The target was a DUF3562 domain-containing protein from Corynebacterium, and the sequence used may represent a single domain of it.

Target sequence: MANNIDFSIIREHALRNIREDLLTEYAGKYDALEINDAFDAVLRAHKNSAVVEDFVPVLVEAEMRDRLREGDLFPAPAAA

Starting antibody Fv: VH: QITLKESGPTLVKPTQTLTLTCTVSGFSVSEVNVHWIRQPPGKALEWLGVIEYDDDKYYNAAFMSRLTITKDNSKNQVVLTMNNMDPVDTATYYCARGWLSLPIFGYWGQGTLVTVSS VL: DIQMTQSPSSLSASVGDRVTITCKASQDISKYLAWYQQKPGKAPKLLIYDASTRFTGVPDRFSGSGYGTDFTFTISSLQPEDIATYFCQQDYDYTPTFGQGTKLEIK

Backbone model:
């Protein structure tokens, strides 16, 4: 676990940059907290199911961009 | 709004085990990462460790041998256990929330001072 | 562990002054540095992350800059309520480390 930290750091920094890009690109369309909460939900789902961890950032960005384009960041809480 | 509050003993004798509880509200501990950070009087903050939303744990190597972080989802609490306390462990202990890929601490508990002395 | 060294350890300044504090990392940490304000008896408050990004609700007079190993925190016009200890934190790796702090006082 500690010996794999360099690859883990690269993935974390990629995720960090994606989060910032989305916050910047969609500023004014969504609350920053909404984007951050949705990002964490999407990231949790992909980390839990990932066979290859190096693909997690790509999968998270793709799903986040789909949600942002469709206007459905957080579907389950909206039903309530 | 997210709040965090530390609770536990304020005085511990050398060699005893410290147990601190962080009670979280506003979010589930199954959805956030909760960190423990301490500050000896007049000194820098020291990161102790994290329990992630999925129960993965990472500890500062300096404390790893005597540190355990667990959580209780039903009470929405995170528990720090630190064995073999020594007077140098006297500090204010904080729990704090970070985001999943962003270990910066936007939300902190008020802190609890733990004194280790005979 | 990545060591964070701050300068100065303490600083006296007048209301309205420009205040500058520096933080040096023992290795390249890219932009992954945060700044905190801590008032006596209180938990730290996050001001800046990613070297220069202000956290929500943080006044414009607080700013940060730097990349790699050398980072600067600036208060453009010191206010009475800015009396505090300021410290940096790297979040480049899984073991965050903190600077020793700079105590800021009004003269």
């Amino acid at each position: 676990m500690a010996n794999n930290i360099d690859f883990s750091i690269i993935r974390e920094h990629a995720l960090r940059n994606i989060r910032e890009d989305l916050l910047t690109e969609y500023a004014g369309k969504y609350d920053a907290l909404e984007i951050n909460d949705a990002f964490d939900a999407v990231l949790r789902a992909h980390k839990n199911s990932a066979v290859v961890e190096d693909f997690v950032p790509v999968l998270v960005e793709a799903e986040m961009r789909d949600r942002l384009r469709e206007g459905d960041l957080f579907p389950a809480p909206a039903a309530a | 709004q997210i709040t965090l509050k530390e609770s536990g003993p304020t005085l511990v004798k050398p060699t005893q085990t410290l147990t601190l509880t962080c009670t979280v509200s506003g979010f589930s501990v199954s959805e956030v990462n909760v960190h423990w950070i301490r500050q000896p009087p007049g000194k820098a903050l020291e990161w102790l460790g994290v329990i992630e939303y999925d129960d993965d744990k990472y500890y500062n190597a300096a404390f790893m041998s005597r540190l355990t972080i667990t959580k209780d989802n039903s009470k929405n609490q995170v528990v720090l256990t630190m064995n073999n306390m020594d007077p140098v462990d006297t500090a204010t202990y904080y729990c704090a929330r970070g985001w999943l890929s962003l270990p910066i601490f936007g939300y902190w508990g008020q802190g609890t001072l733990v004194t280790v002395s005979s | 562990d990545i060591q964070m060294t701050q300068s100065p350890s303490s600083l006296s300044a007048s209301v309205g002054d420009r205040v500058t504090i520096t933080c040096k990392a023992s290795q390249d940490i890219s932009k992954y540095l945060a700044w905190y304000q801590q008032k006596p008896g209180k938990a730290p408050k996050l001001l800046i992350y990613d070297a220069s990004t202000r956290f929500t609700g943080v006044p414009d007079r607080f700013s940060g800059s730097g990349y790699g190993t050398d980072f600067t925190f600036t208060i453009s016009s010191l206010q009475p309520e800015d009396i505090a200890t300021y410290f940096c934190q790297q979040d480049y790796d899984y073991t965050p480390t903190f600077g020793q702090g700079t105590k800021l006082e009004i003269k």

The site lay on two helical stretches of the target, I9 to L23 and A32 to N48. It was rich in charged residues, including E12, R16, R19, D40, R44 and K47, with leucines such as L15, L33 and L43 set among them.

Antibody residues carry the prefix H: for the heavy chain or L: for the light chain, and unprefixed residues belong to the target. Numbering is sequential along each chain. Every structure and effect described here was computed, not measured. Each round began from the parent, meaning the best design up to that point.

## Round 1: H:L100H

The substitution H:L100H, in CDR-H3, was predicted to be very harmful. The leucine had rested against D40, L43 and R44, whereas the histidine variant could not be placed reliably on the target. A polar ring was probably a poor match for the nonpolar surface of L43 and the side-chain carbons of its neighbors.

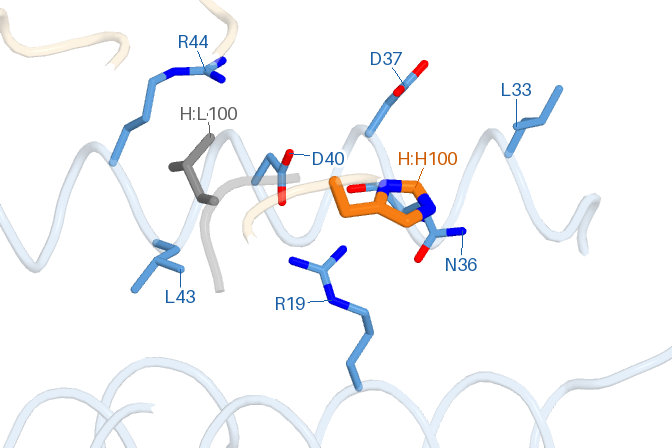
H:L100H laid onto the parent's pose near D40, L43 and R44, with the old side chain in gray, the new one in orange and target residues in blue. In every panel, a dashed line is a polar contact in that particular model; a bond that most other predictions lack is treated as absent in the text.

## Round 2: H:Y53D

Predicted affinity fell with H:Y53D, in CDR-H2. Tyrosine had lain against R44 and hydrogen-bonded to N48. Aspartate still touched R44 and formed salt bridges with both R44 and K47. Charges must shed water to pair, and these pairs may have returned too little to replace a broad aromatic contact.

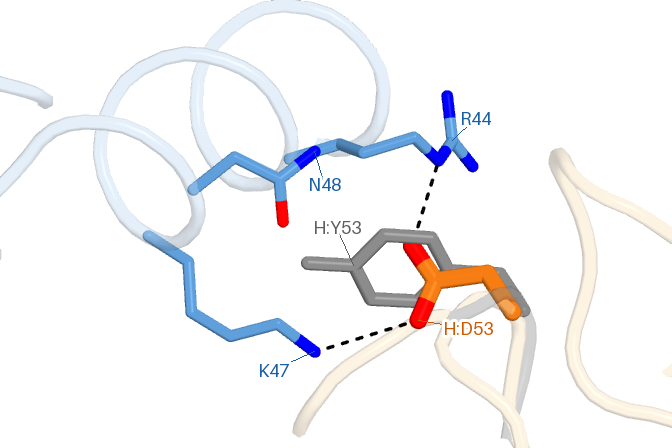
H:Y53D beside target residues R44, K47 and N48.

## Round 3: H:Y53P/H:L100V/H:S101A

The combination H:Y53P/H:L100V/H:S101A was computed to be strongly unfavorable. In the parent, H:Y53 and H:L100 both met R44, while H:S101 in CDR-H3 hydrogen-bonded to E12 and touched L15. The variant gave no dependable binding geometry. Losing a ring, shortening a hydrophobic side chain and removing a hydroxyl could each have contributed, but their effects could not be separated.

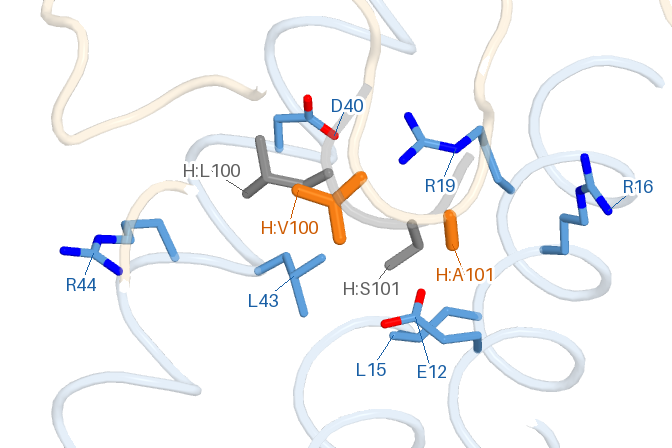
H:L100V and H:S101A with target residues including E12, L15, D40, L43 and R44.

## Round 4: L:D91W

In CDR-L3, L:D91W was predicted to be harmful. The aspartate's salt bridge to R16 gave way to packing and a backbone hydrogen bond with the same arginine. R16 also lost its contact with H:L102 and its salt bridge with L:D50, and the backbone hydrogen bond between L:Y92 and H13 disappeared. The bulky indole seemingly disturbed its surroundings as well as removing a complementary charge.

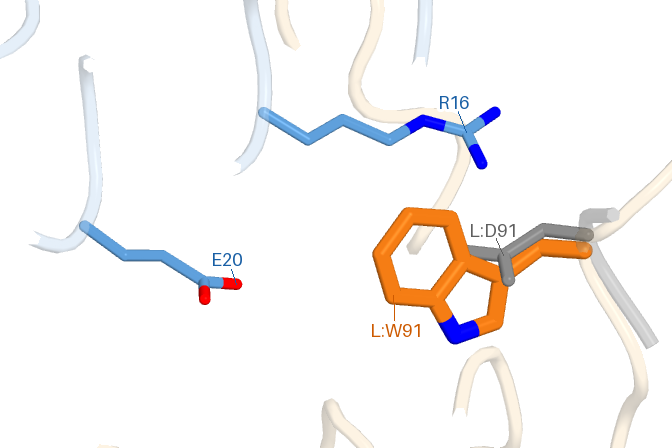
L:D91W near target residues R16 and E20.

## Round 5: H:Y53F

With H:Y53F, predicted affinity rose. Removing the hydroxyl sacrificed the hydrogen bond to N48, but the ring now lay against K47 as well as R44. Together with round 2, this suggested that covering the long carbon chains of these basic residues mattered more than making polar bonds here. The variant became the parent.

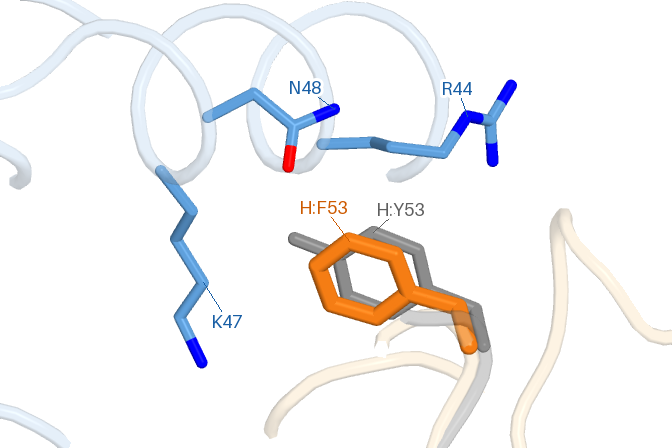
H:Y53F with target residues R44, K47 and N48.

## Round 6: H:L100K

Predicted affinity fell sharply with H:L100K. In this parent, the leucine made backbone hydrogen bonds to R19 and D40 in addition to packing against D40, L43 and R44. No trustworthy pose emerged for the lysine variant. Although D40 offered an opposite charge, burying an ammonium group near R19 and R44 was probably costly.

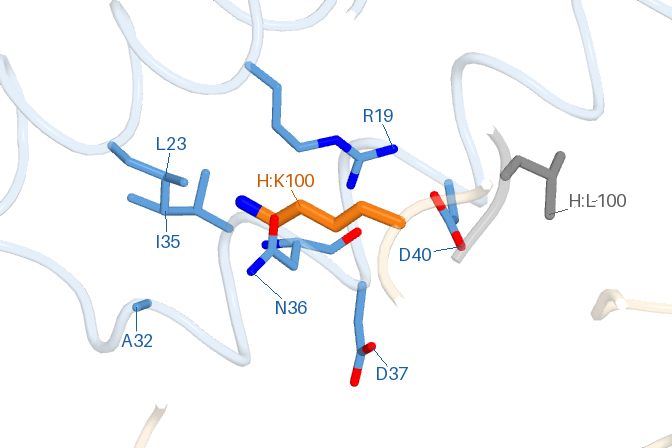
H:L100K superimposed on the parent's pose, with target residues including R19, N36, D37 and D40.

## Round 7: L:Y92F

The CDR-L3 substitution L:Y92F was predicted to be harmless but brought no gain, so the parent was retained. Tyrosine had touched H13 and made a backbone hydrogen bond to it, whereas phenylalanine held no consistent contact. The hydroxyl appeared dispensable, though the contacts did not explain why losing hold of H13 cost so little.

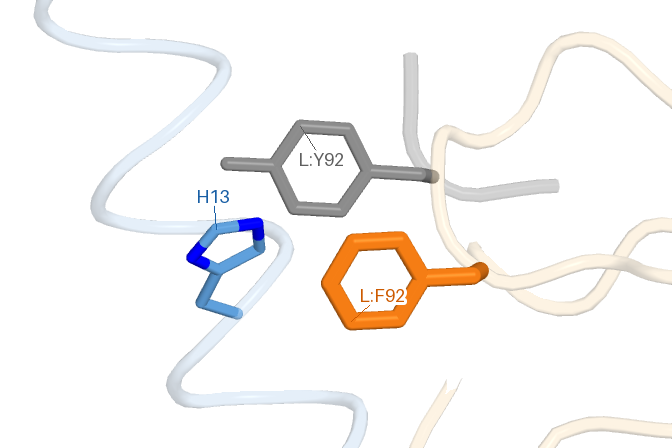
L:Y92F beside target residue H13.

## Round 8: H:L102E

H:L102E, in CDR-H3, was computed to be highly unfavorable. Leucine had nestled against R16 and R19, and with glutamate the complex could not be modelled with confidence. An acid might seem a natural partner for two arginines, but this position probably faced their carbon chains and flat surfaces, which suit a nonpolar group.

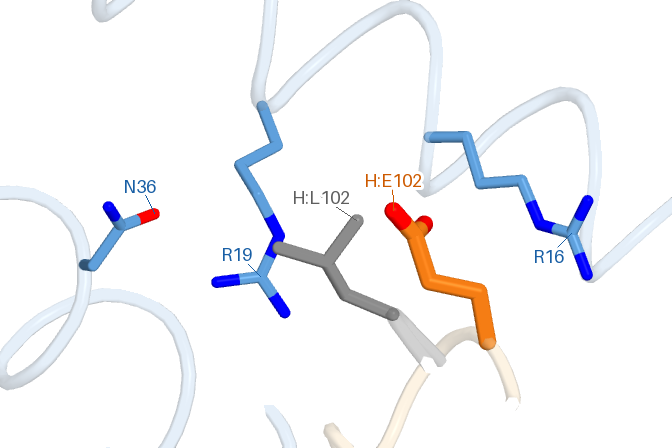
H:L102E with target residues R16, R19 and N36.

## Round 9: H:S101G

Predicted affinity fell after H:S101G. The serine's hydrogen bond to E12 and contact with L15 vanished, leaving glycine only grazing E12 and R16. Packing was also lost between H:F53 and K47, H:L102 and R16, and L:Y92 and H13. New contacts from H:Y107 to L33 and from L:T56 to D31 did not compensate. Glycine may have removed an anchor and loosened the loop, letting the antibody shift.

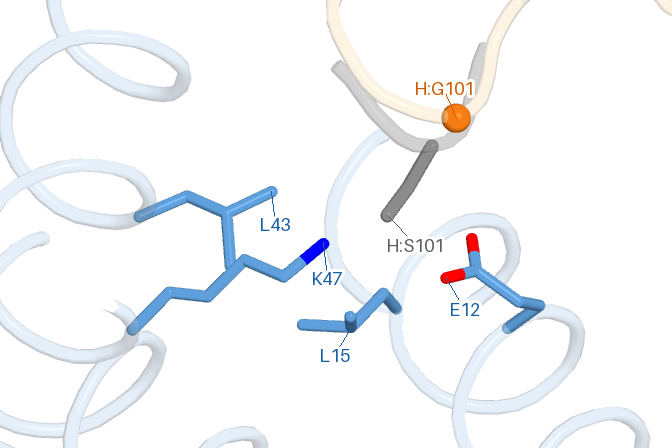
H:S101G with target residues E12, L15, L43 and K47.

## Round 10: H:W99T/L:T53K/L:D93S

Together, H:W99T/L:T53K/L:D93S were predicted to be severely harmful. H:W99 in CDR-H3 had covered L33, N36 and D40 and hydrogen-bonded to D37, while L:T53 and L:D93 had merely brushed E20 and I9, respectively. The variant's placement was uncertain. Loss of the indole was the most plausible cause, but it was never tested alone.

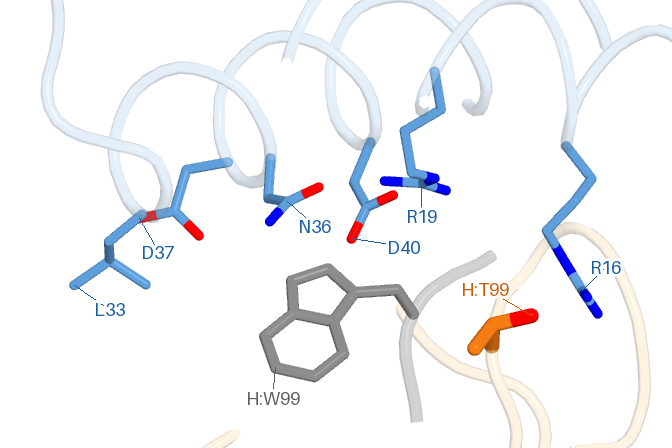
H:W99T with target residues including L33, N36, D37 and D40.

## Round 11: H:L102W

H:L102W was computed to be favorable and joined H:Y53F in the parent. Like leucine, tryptophan lay against R16 and R19, and the gain came despite loss of the salt bridge between L:D50 and R16. The indole probably offered the same partners a broader surface, perhaps with cation–π attraction between its rings and their positive charges.

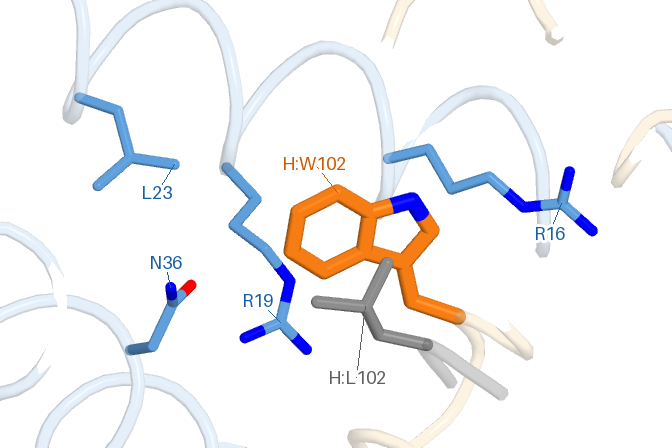
H:L102W among target residues R16, R19, L23 and N36.

## Round 12: H:L100N

A steep fall in predicted affinity followed H:L100N. Leucine had been seated on D40, L43 and R44, but no reliable arrangement was found with asparagine. Because the two side chains are fairly close in size, the result pointed to a need for hydrophobic character, consistent with the histidine and lysine variants.

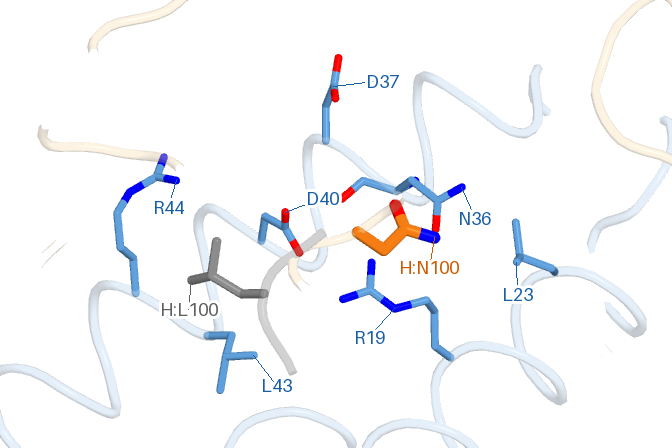
H:L100N overlaid on the parent's pose, with target residues including R19, D40, L43 and R44.

## Round 13: H:W102Q

H:W102Q was predicted to be very harmful. Glutamine kept the contact with R16 but lost that with R19. Nearby, H:L100 lost its backbone hydrogen bond to R19, H:S101 switched its hydrogen bond from E12 to R19, and L:F55 parted from L33. As with glutamate, a flexible polar chain seemed unable to replace a hydrophobic surface against the arginines.

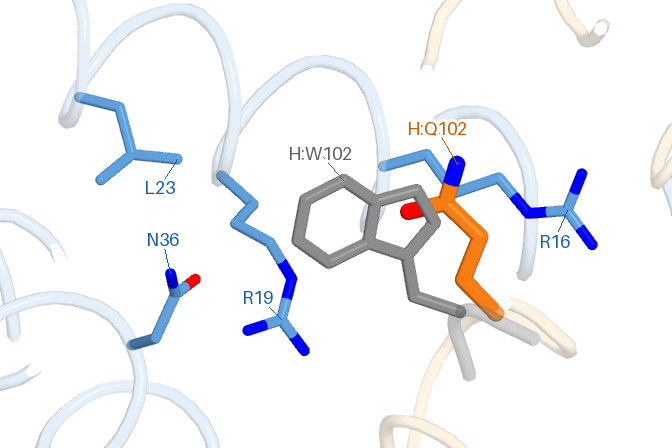
H:W102Q among target residues R16, R19, L23 and N36.

## Round 14: L:Y92D

The effect of L:Y92D was computed to be unfavorable. Aspartate preserved the backbone hydrogen bond to H13 but exchanged the ring's packing for a further hydrogen bond. L:Y94 also lost its hydrogen bond to the backbone of I9. Since phenylalanine had been tolerated, an aromatic ring may have helped to shape this loop, or a negative charge may have been unwelcome.

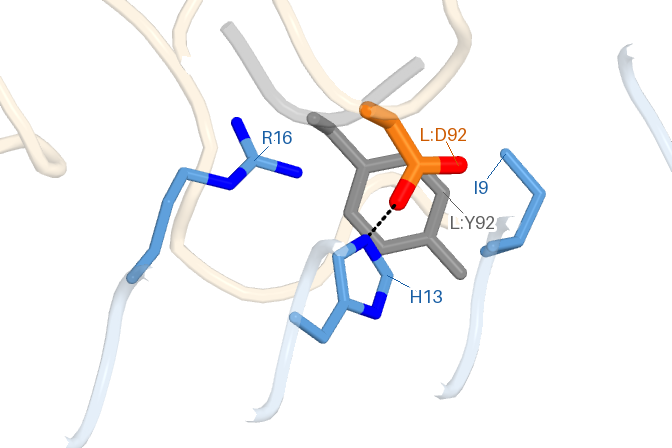
L:Y92D near target residues I9, H13 and R16.

## Round 15: H:E31D/H:F53W/H:I104Y

The combination H:E31D/H:F53W/H:I104Y was predicted to be helpful and was kept. In CDR-H1, H:D31 retained the glutamate's packing and backbone hydrogen bond with R44 and added a salt bridge to it. H:W53 extended the aromatic contact from R44 and K47 to N48. In CDR-H3, H:Y104 just reached R16, where isoleucine had made no lasting target contact.

Elsewhere, H:W99 gained a hydrogen bond to D37, and L:Y94 settled against E12. The salt bridge from H:R97 to D37, the packing of H:W102 against R16 and the hydrogen bond from L:Y32 to N17 were lost. A closer fit around R44 could account for the gain, but no single substitution could be credited.

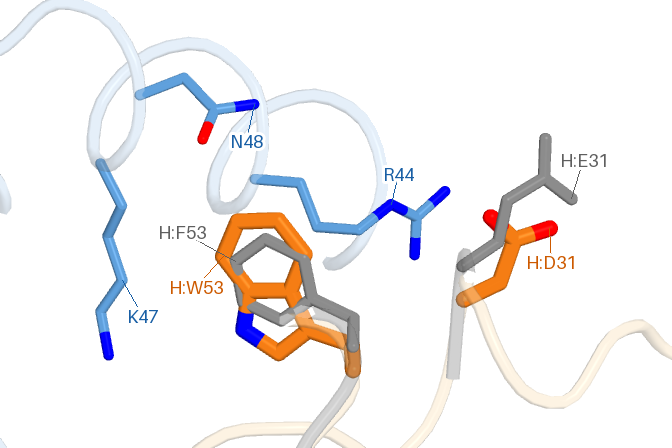
H:F53W and H:E31D with target residues R44, K47 and N48.

## The resulting design

The best design carried H:E31D/H:Y53W/H:L102W/H:I104Y with an unchanged light chain. Its predicted affinity was far above that of the starting antibody, and its interface was modelled with moderate confidence.

Final sequence: VH: QITLKESGPTLVKPTQTLTLTCTVSGFSVSDVNVHWIRQPPGKALEWLGVIEWDDDKYYNAAFMSRLTITKDNSKNQVVLTMNNMDPVDTATYYCARGWLSWPYFGYWGQGTLVTVSS VL: DIQMTQSPSSLSASVGDRVTITCKASQDISKYLAWYQQKPGKAPKLLIYDASTRFTGVPDRFSGSGYGTDFTFTISSLQPEDIATYFCQQDYDYTPTFGQGTKLEIK

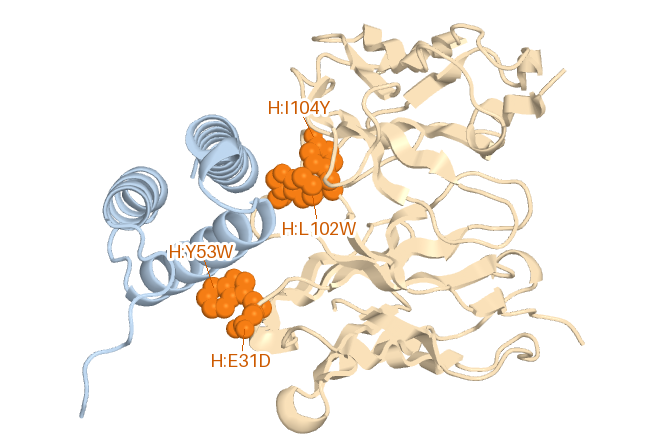
The whole final complex, with the target in pale blue, the antibody in pale orange and side chains that differ from the start as orange spheres.

For all the charge on this target, the predictions favored a hydrophobic and aromatic center to the interface. In CDR-H3, they favored H:L100 against D40, L43 and R44, tryptophan over leucine at H:102 beside R19, and H:S101 bonded to E12. H:W99 also appeared worth keeping, on less direct evidence. At H:53 they preferred an aromatic ring across R44 and K47, although tryptophan there, like H:D31 and H:Y104, was supported only in combination. In the light chain, they favored L:D91 paired with R16 and either tyrosine or phenylalanine at L:92.

The predictions weighed most heavily against polar or charged side chains at H:100 and H:102. They also disfavored glycine at H:101, tryptophan at L:91, and aspartate at H:53 or L:92, even where it formed new salt bridges or hydrogen bonds.